Q: The target is a VOC domain-containing protein: MTNPPPFHIAFPVDDLAAARKFYGSVLGCAEGRSAESWIDFNLYGHQIVAHYKAPSHSPSDLNPRSDLHRNRVDGHDVPVPHFGVVLDMDQWRALADRLTAAGVEFIIEPYLRFKGQPGEQATMFFLDPAGNALEFKAFADRSLLFAK
The starting design is a 93-residue minibinder: NRSSRRSSKNRSPAERRADRREARRLARQIRRLIKRLERRVKASGDEGMRRKMEEIIKFLRRAIAEAKDMEPDDAARRLAIATEATENFLALG

Predicted structure:
């Protein structure tokens, strides 16, 4: 089975040094190219790009993503725009342990649904320092990714 | 190539013994990290940062406790990840 082509996404950050620390050290992504106003990272083979956006001078705007619309998911309010990777279960568990030990604050803490059953699936949901939302999922049986 | 090491079923007895030794070494290292975090909790004036560090401590203690019930290579791998991530947290300040 051939691998799908890499995905590409860009997102705003208000502090490139904080983004470098988060995506590079906390998340463990290899850094790719960079310039004065952007850095790309290798997120499990996909290209993601942090683009600098200067902070607003509005008193209510604490970061670029603080005003995103949120929907209720699994008992939590989550930003509608979010990105991440569907990992295998071992990768997902390793990432969850990494993020927990790094002190990441989760919107949805690492959670296993149908634990120990054939339909076992996992998710976790958190924010980067700029308020961008990330979600990482896994399925014990990857063929269920697109199940109806 | 790390591709297929999801299960300890392929580990020889000698490899299992080495994995067990490594897990014990990492557990000692994590206990030292916990003490460093506890000192920073006591010294911190930032309640949000204290709560974050207390959550890391709780996770690290649980990781050590659960390691005795895991296959040795899985235990060593998990403890190594936790060690690296906590060291990065402490270094970033």
């Amino acid at each position: 089975m051939t691998n799908p082509p890499p995905f590409h996404i860009a997102f705003p950050v208000d502090d490139l040094a904080a983004a470098r620390k988060f995506y590079g050290s906390v998340l463990g992504c290899a850094e790719g190219r960079s310039a004065e106003s952007w850095i790309d990272f290798n997120l499990y083979g996909h290209q993601i790009v942090a683009h600098y956006k200067a902070p607003s001078h509005s008193p209510s705007d604490l970061n670029p993503r603080s005003d995103l619309h949120r929907n209720r998911v699994d008992g939590h309010d989550v930003p509608v725009p979010h990105f991440g990777v569907v990992l295998d279960m071992d990768q997902w568990r390793a990432l969850a342990d990494r993020l927990t030990a790094a002190g990441v604050e989760f919107i949805i803490e690492p959670y296993l649904r149908f634990k120990g059953q054939p339909g076992e699936q996992a998710t976790m949901f958190f924010l980067d320092p700029a308020g961008n939302a990330l979600e990482f999922k896994a399925f014990a049986d990857r063929s269920l990714l697109f199940a109806k | 190539n790390r591709s297929s090491r999801r299960s300890s079923k392929n580990r020889s007895p000698a490899e299992r013994r080495a994995d067990r030794r490594e897990a014990r070494r990492l557990a000692r290292q994590i206990r030292r990290l916990i003490k460093r975090l506890e000192r920073r909790v006591k010294a911190s004036g930032d309640e949000g940062m204290r709560r974050k560090m207390e959550e890391i401590i709780k996770f690290l203690r649980r990781a050590i406790a659960e390691a005795k019930d895991m296959e040795p290579d899985d235990a060593a791998r998990r403890l190594a990840i936790a060690t690296e991530a906590t060291e990065n947290f402490l270094a970033l300040g």
Where do they meet?

A: Binder helices 3 and 4 cover the target helix carrying A94, D97, R98, T100, A101 and A102, and the following loop, G103 to E105. Target K21 and D90 are also touched. All structures and binding effects here are computed predictions, not measurements.

Q: What does A85I do in the first round?

A: Binder A85, on helix 4, rests against target R98, A101 and A102. With isoleucine, predicted binding is weaker. No reliable pose emerges, which suggests too little room for a branched side chain.

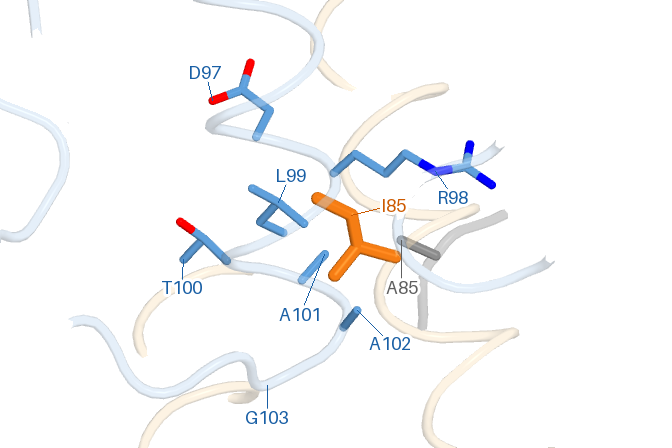
A85I overlaid on the earlier pose near target R98, A101 and A102, with the old side chain gray, the new one orange and target residues blue. Dashes in these pictures mark polar contacts in a single prediction; the text goes by what most predictions agree on, which may be fewer bonds.

Q: And F59Y, on helix 3?

A: The binder's F59 ring lies across target D97, T100 and A101. Computed binding goes down. The placement becomes uncertain, perhaps because the added hydroxyl is hard to accommodate against the target helix.

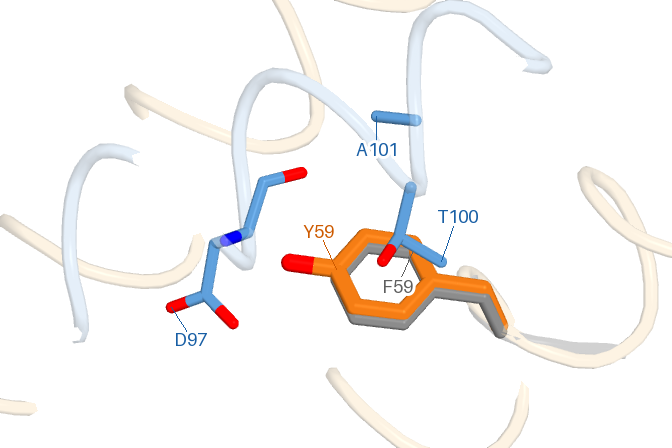
F59Y overlaid on the earlier pose, with target D97, T100 and A101.

Q: What about R78M?

A: R78, on binder helix 4, leans on target D97 and forms a salt bridge with it. Predicted affinity decreases, so the start remains the baseline. There is no dependable pose to inspect, but methionine is neutral, and the missing charge pair is a likely cause.

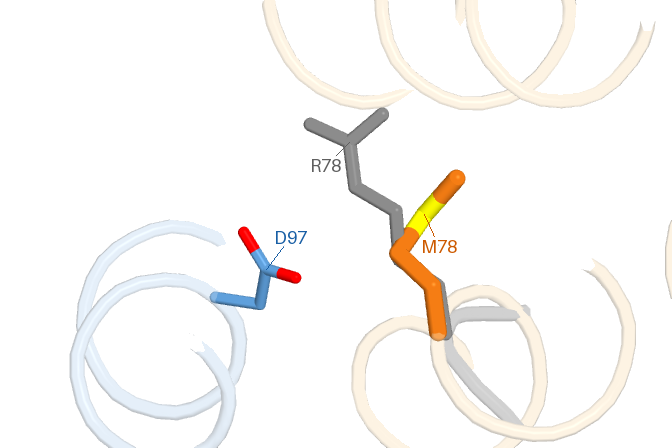
R78M overlaid on the earlier pose beside target D97.

Q: How does E55R fare?

A: E55, on binder helix 3, has no consistent partner on the target. Predicted binding is far stronger, and this becomes the baseline. R55 donates a hydrogen bond to the backbone of target G103. Binder I56 also gains contact with target A102, while binder E84 loses its salt bridge to target R98. The end of a helix tends to expose backbone carbonyls, which probably suit a long, positive donor better than a negative glutamate.

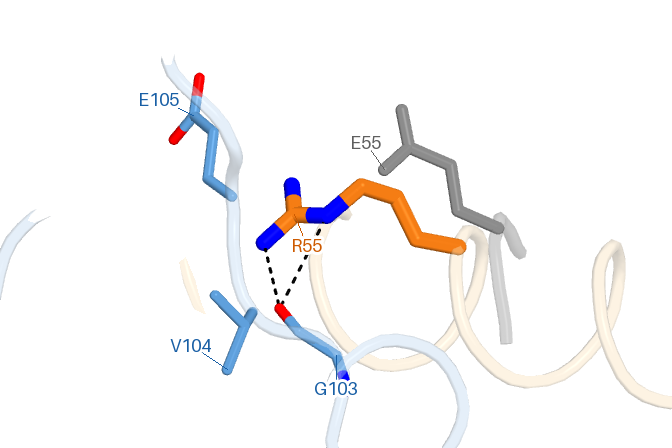
E55R with target G103, V104 and E105.

Q: What comes of G93N?

A: G93, the binder's C-terminal residue, makes no lasting contact with the target. The variant is superior by the score, and the mutation is carried forward. Asparagine finds no regular partner either, so the contacts do not explain the gain.

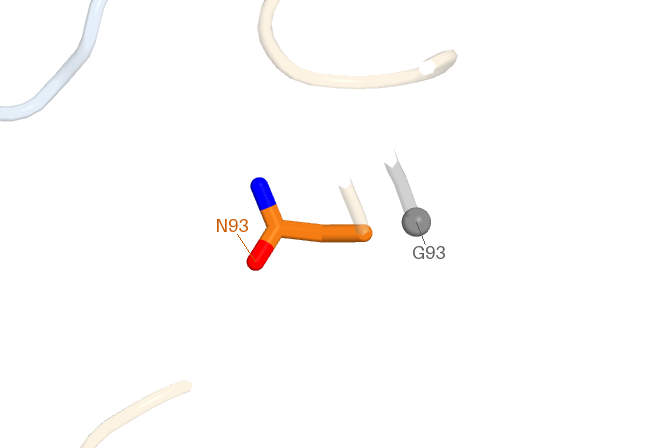
G93N, with no target residue near enough to draw.

Q: And F89Y?

A: In this baseline, F89 on binder helix 4 only grazes target A102. Predicted affinity decreases, so phenylalanine stays. Tyrosine brushes A102 just as lightly. Its hydroxyl may be poorly placed, though the contacts show no clear cause.

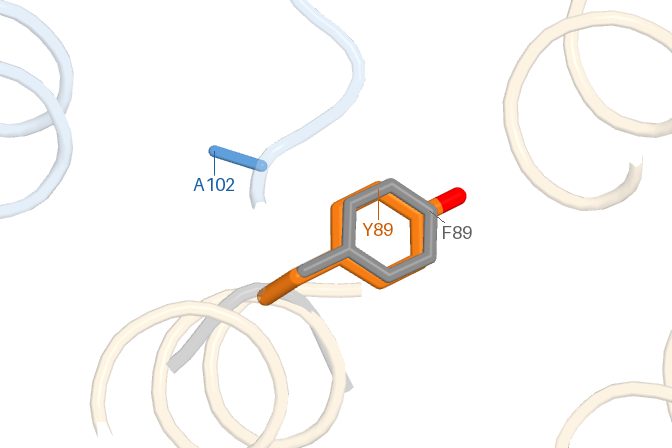
F89Y beside target A102.

Q: What happens with I81V?

A: I81, on binder helix 4, sits against target A94, D97 and R98. Valine is inferior by the score and is not kept. It reaches the same residues, but with one carbon fewer it probably fills the space between them less fully.

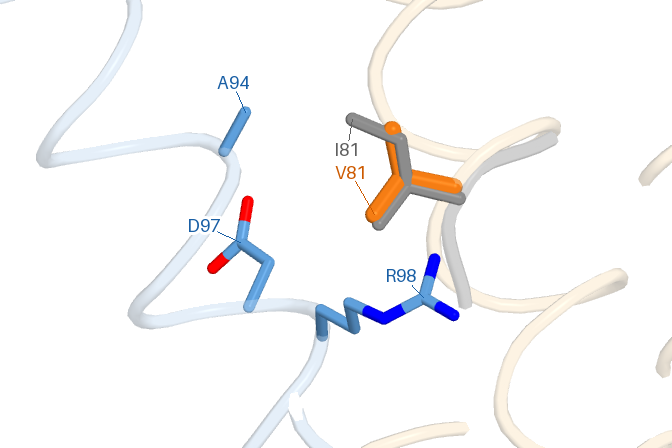
I81V among target A94, D97 and R98.

Q: How about A85Y?

A: Binder A85 now touches target R98 and A101. Computed binding goes down sharply. No trustworthy pose is found, and as with isoleucine, crowding is the likely reason: a ring needs much more room than a methyl group.

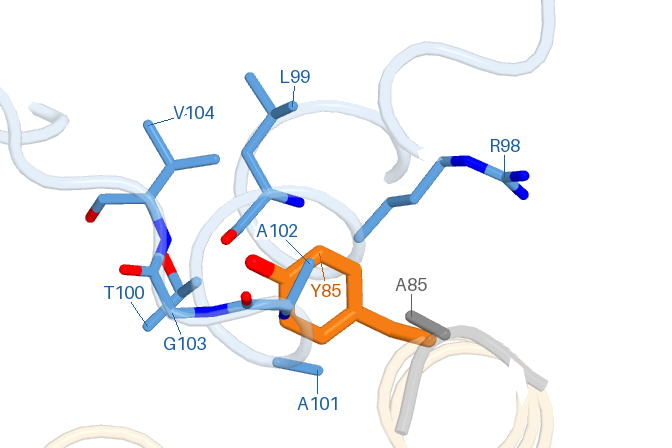
A85Y overlaid on the earlier pose, with target R98 through V104.

Q: What does K52I do?

A: K52, on binder helix 3, lies against target G103. Predicted binding is far weaker, and lysine stays. Yet I52 touches both target G103 and E105, and binder F89 settles onto target A102, so more contacts need not mean a better design. One possibility is that acidic E105 prefers a positive neighbor to a hydrophobic one, even without a salt bridge.

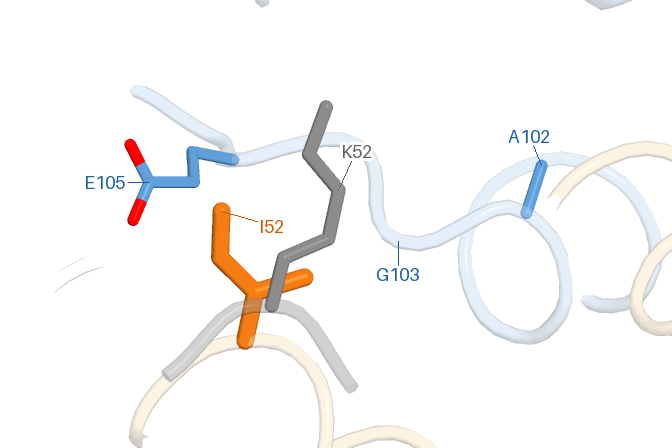
K52I with target A102, G103 and E105.

Q: And the round with F59R?

A: Binder F59 still covers target D97, T100 and A101. Predicted affinity decreases greatly. Although arginine could in principle pair with D97, the binder cannot be placed with confidence. Together with tyrosine, this suggests that the spot favors a wholly nonpolar ring.

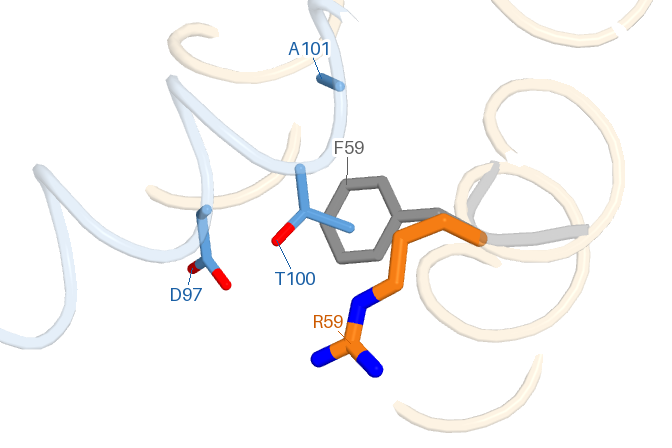
F59R overlaid on the earlier pose, with target D97, T100 and A101.

Q: What about A82I?

A: A82, on binder helix 4, only just reaches target A101. Computed binding goes up, and the mutation joins E55R and G93N in the baseline. I82 presses against target D97 and A101. Binder F89 gains firmer contact with target A102, while binder I81 lets go of D97. The larger hydrophobic side chain seems to fill a gap, whereas position 85, one turn along, apparently has none to fill.

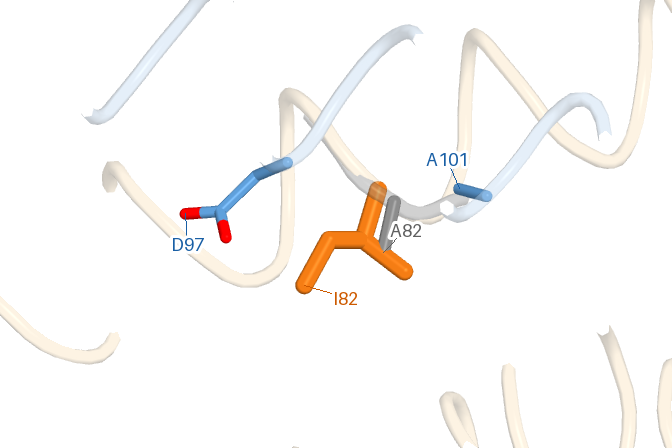
A82I with target D97 and A101.

Q: How does F89I compare?

A: Binder F89 now rests on target A102. Predicted binding is about the same, and the baseline stands. I89 skims target V26 and A102, and binder A85 loses contact with target A101. A ring seems dispensable here, and given the tyrosine result, nonpolar character may matter more.

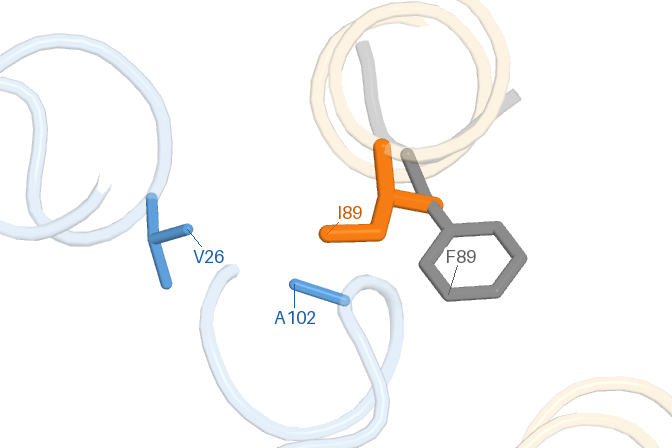
F89I with target V26 and A102.

Q: What is the effect of I56E?

A: I56, on binder helix 3, spans target A101, A102 and G103. With glutamate, predicted affinity decreases, so isoleucine is retained. E56 touches only A101. Binder R55 and T86 lose their hydrogen bonds to the backbone of target G103 and A101, respectively, and binder I82 comes off A101. A carboxylate beside methyl groups and backbone carbonyls probably unsettles the whole patch.

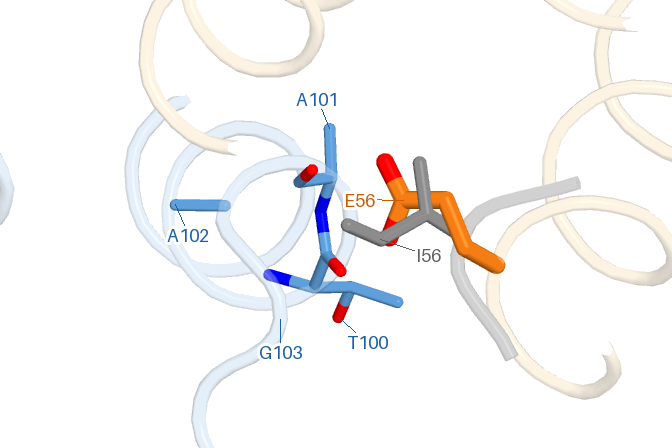
I56E with target T100 through G103.

Q: And L92M?

A: L92, at the end of binder helix 4, meets target K21. Computed binding is essentially unchanged, and leucine stays. Methionine keeps K21 and also reaches target S25, so this edge of the site appears to accept either hydrophobic side chain.

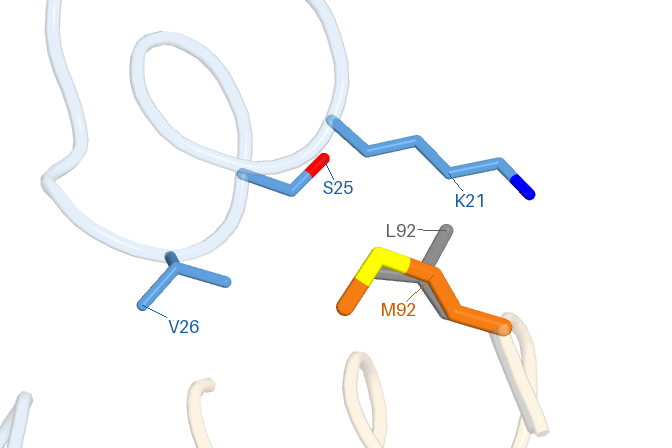
L92M with target K21, S25 and V26.

Q: What does R78V do?

A: Binder R78 still lies against target D97 and holds its salt bridge. The variant is inferior by the score and is set aside. Valine hardly reaches D97, and binder I82 loses its contact there too. Since both a long and a short neutral replacement do worse, the positive charge probably matters.

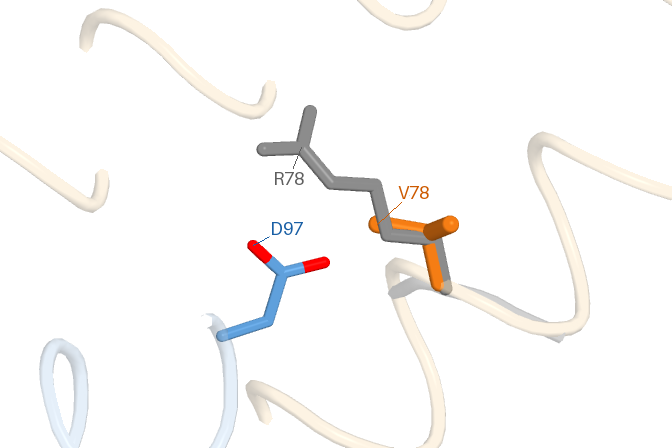
R78V beside target D97.

Q: How does A85Q fare?

A: In the baseline, binder A85 is tucked against target R98 and A101. Predicted binding is weaker, so alanine remains. Glutamine touches the same pair, but its binder neighbors suffer: I82 loses contact with target A101, T86 its hydrogen bond to that residue, and F89 its contact with target A102. The longer side chain may prop the helices apart, consistent with isoleucine and tyrosine here.

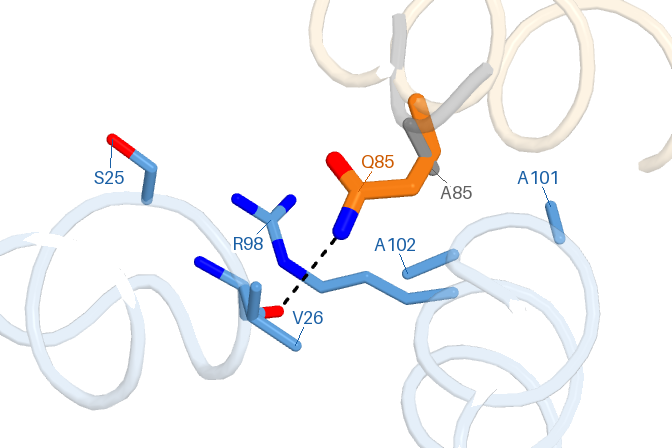
A85Q with target S25, V26, R98, A101 and A102.

Q: And R2Y?

A: R2, in the binder's N-terminal loop, has no stable contact with the target. Predicted affinity holds roughly level, and the mutation is not adopted. Y2 lies against target R93, A94 and D97, with hydrogen bonds to D97 and the R93 backbone. The contacts do not explain the lack of gain, though pinning down a flexible end may cost what they provide.

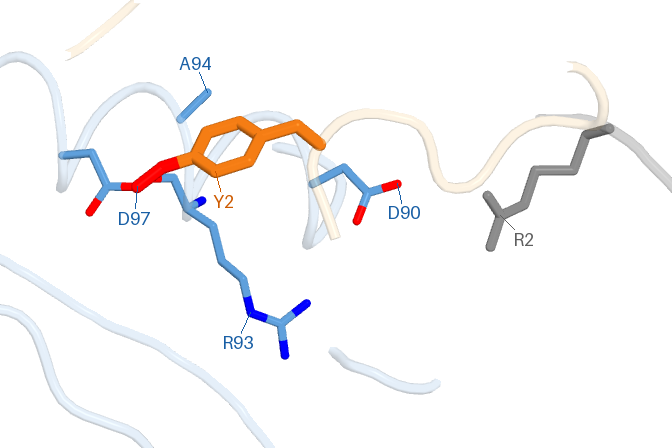
R2Y with the old binder overlaid on the new pose, near target D90, R93, A94 and D97.

Q: Which design is best overall?

A: The one carrying E55R, A82I and G93N: NRSSRRSSKNRSPAERRADRREARRLARQIRRLIKRLERRVKASGDEGMRRKMERIIKFLRRAIAEAKDMEPDDAARRLAIITEATENFLALN
Its predicted binding is far stronger than that of the start. The interface is confidently modelled and again includes the salt bridge between binder E84 and target R98.

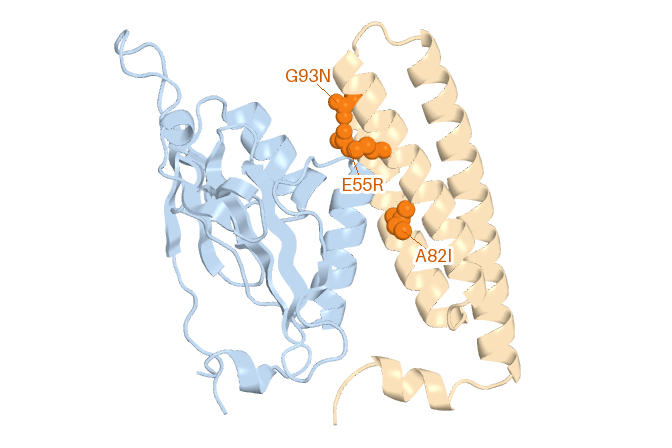
The final complex, with the target pale blue, the binder pale orange and the side chains changed by E55R, A82I and G93N as orange spheres.

Q: So what does this target want from a binder?

A: The predictions favor a close-fitting nonpolar surface over the target stretch from A94 to G103. On the binder, that means I56 and F59 from helix 3, with isoleucines at 81 and 82 and a small alanine at 85 from helix 4. Toward the edge, position 89 accepts phenylalanine or isoleucine, and 92 accepts leucine or methionine.

Around that surface, they favor positive side chains and hydrogen bond donors: binder R78 paired with target D97, R55 and T86 bonded to the target backbone at G103 and A101, and K52 beside the target loop. Binder N93 is also preferred, for no evident reason.

They disfavor bulk at binder position 85, a shorter side chain at 81, negative charge at 55 or 56, loss of the positive residue at 52 or 78, and added polar groups at 59 or 89.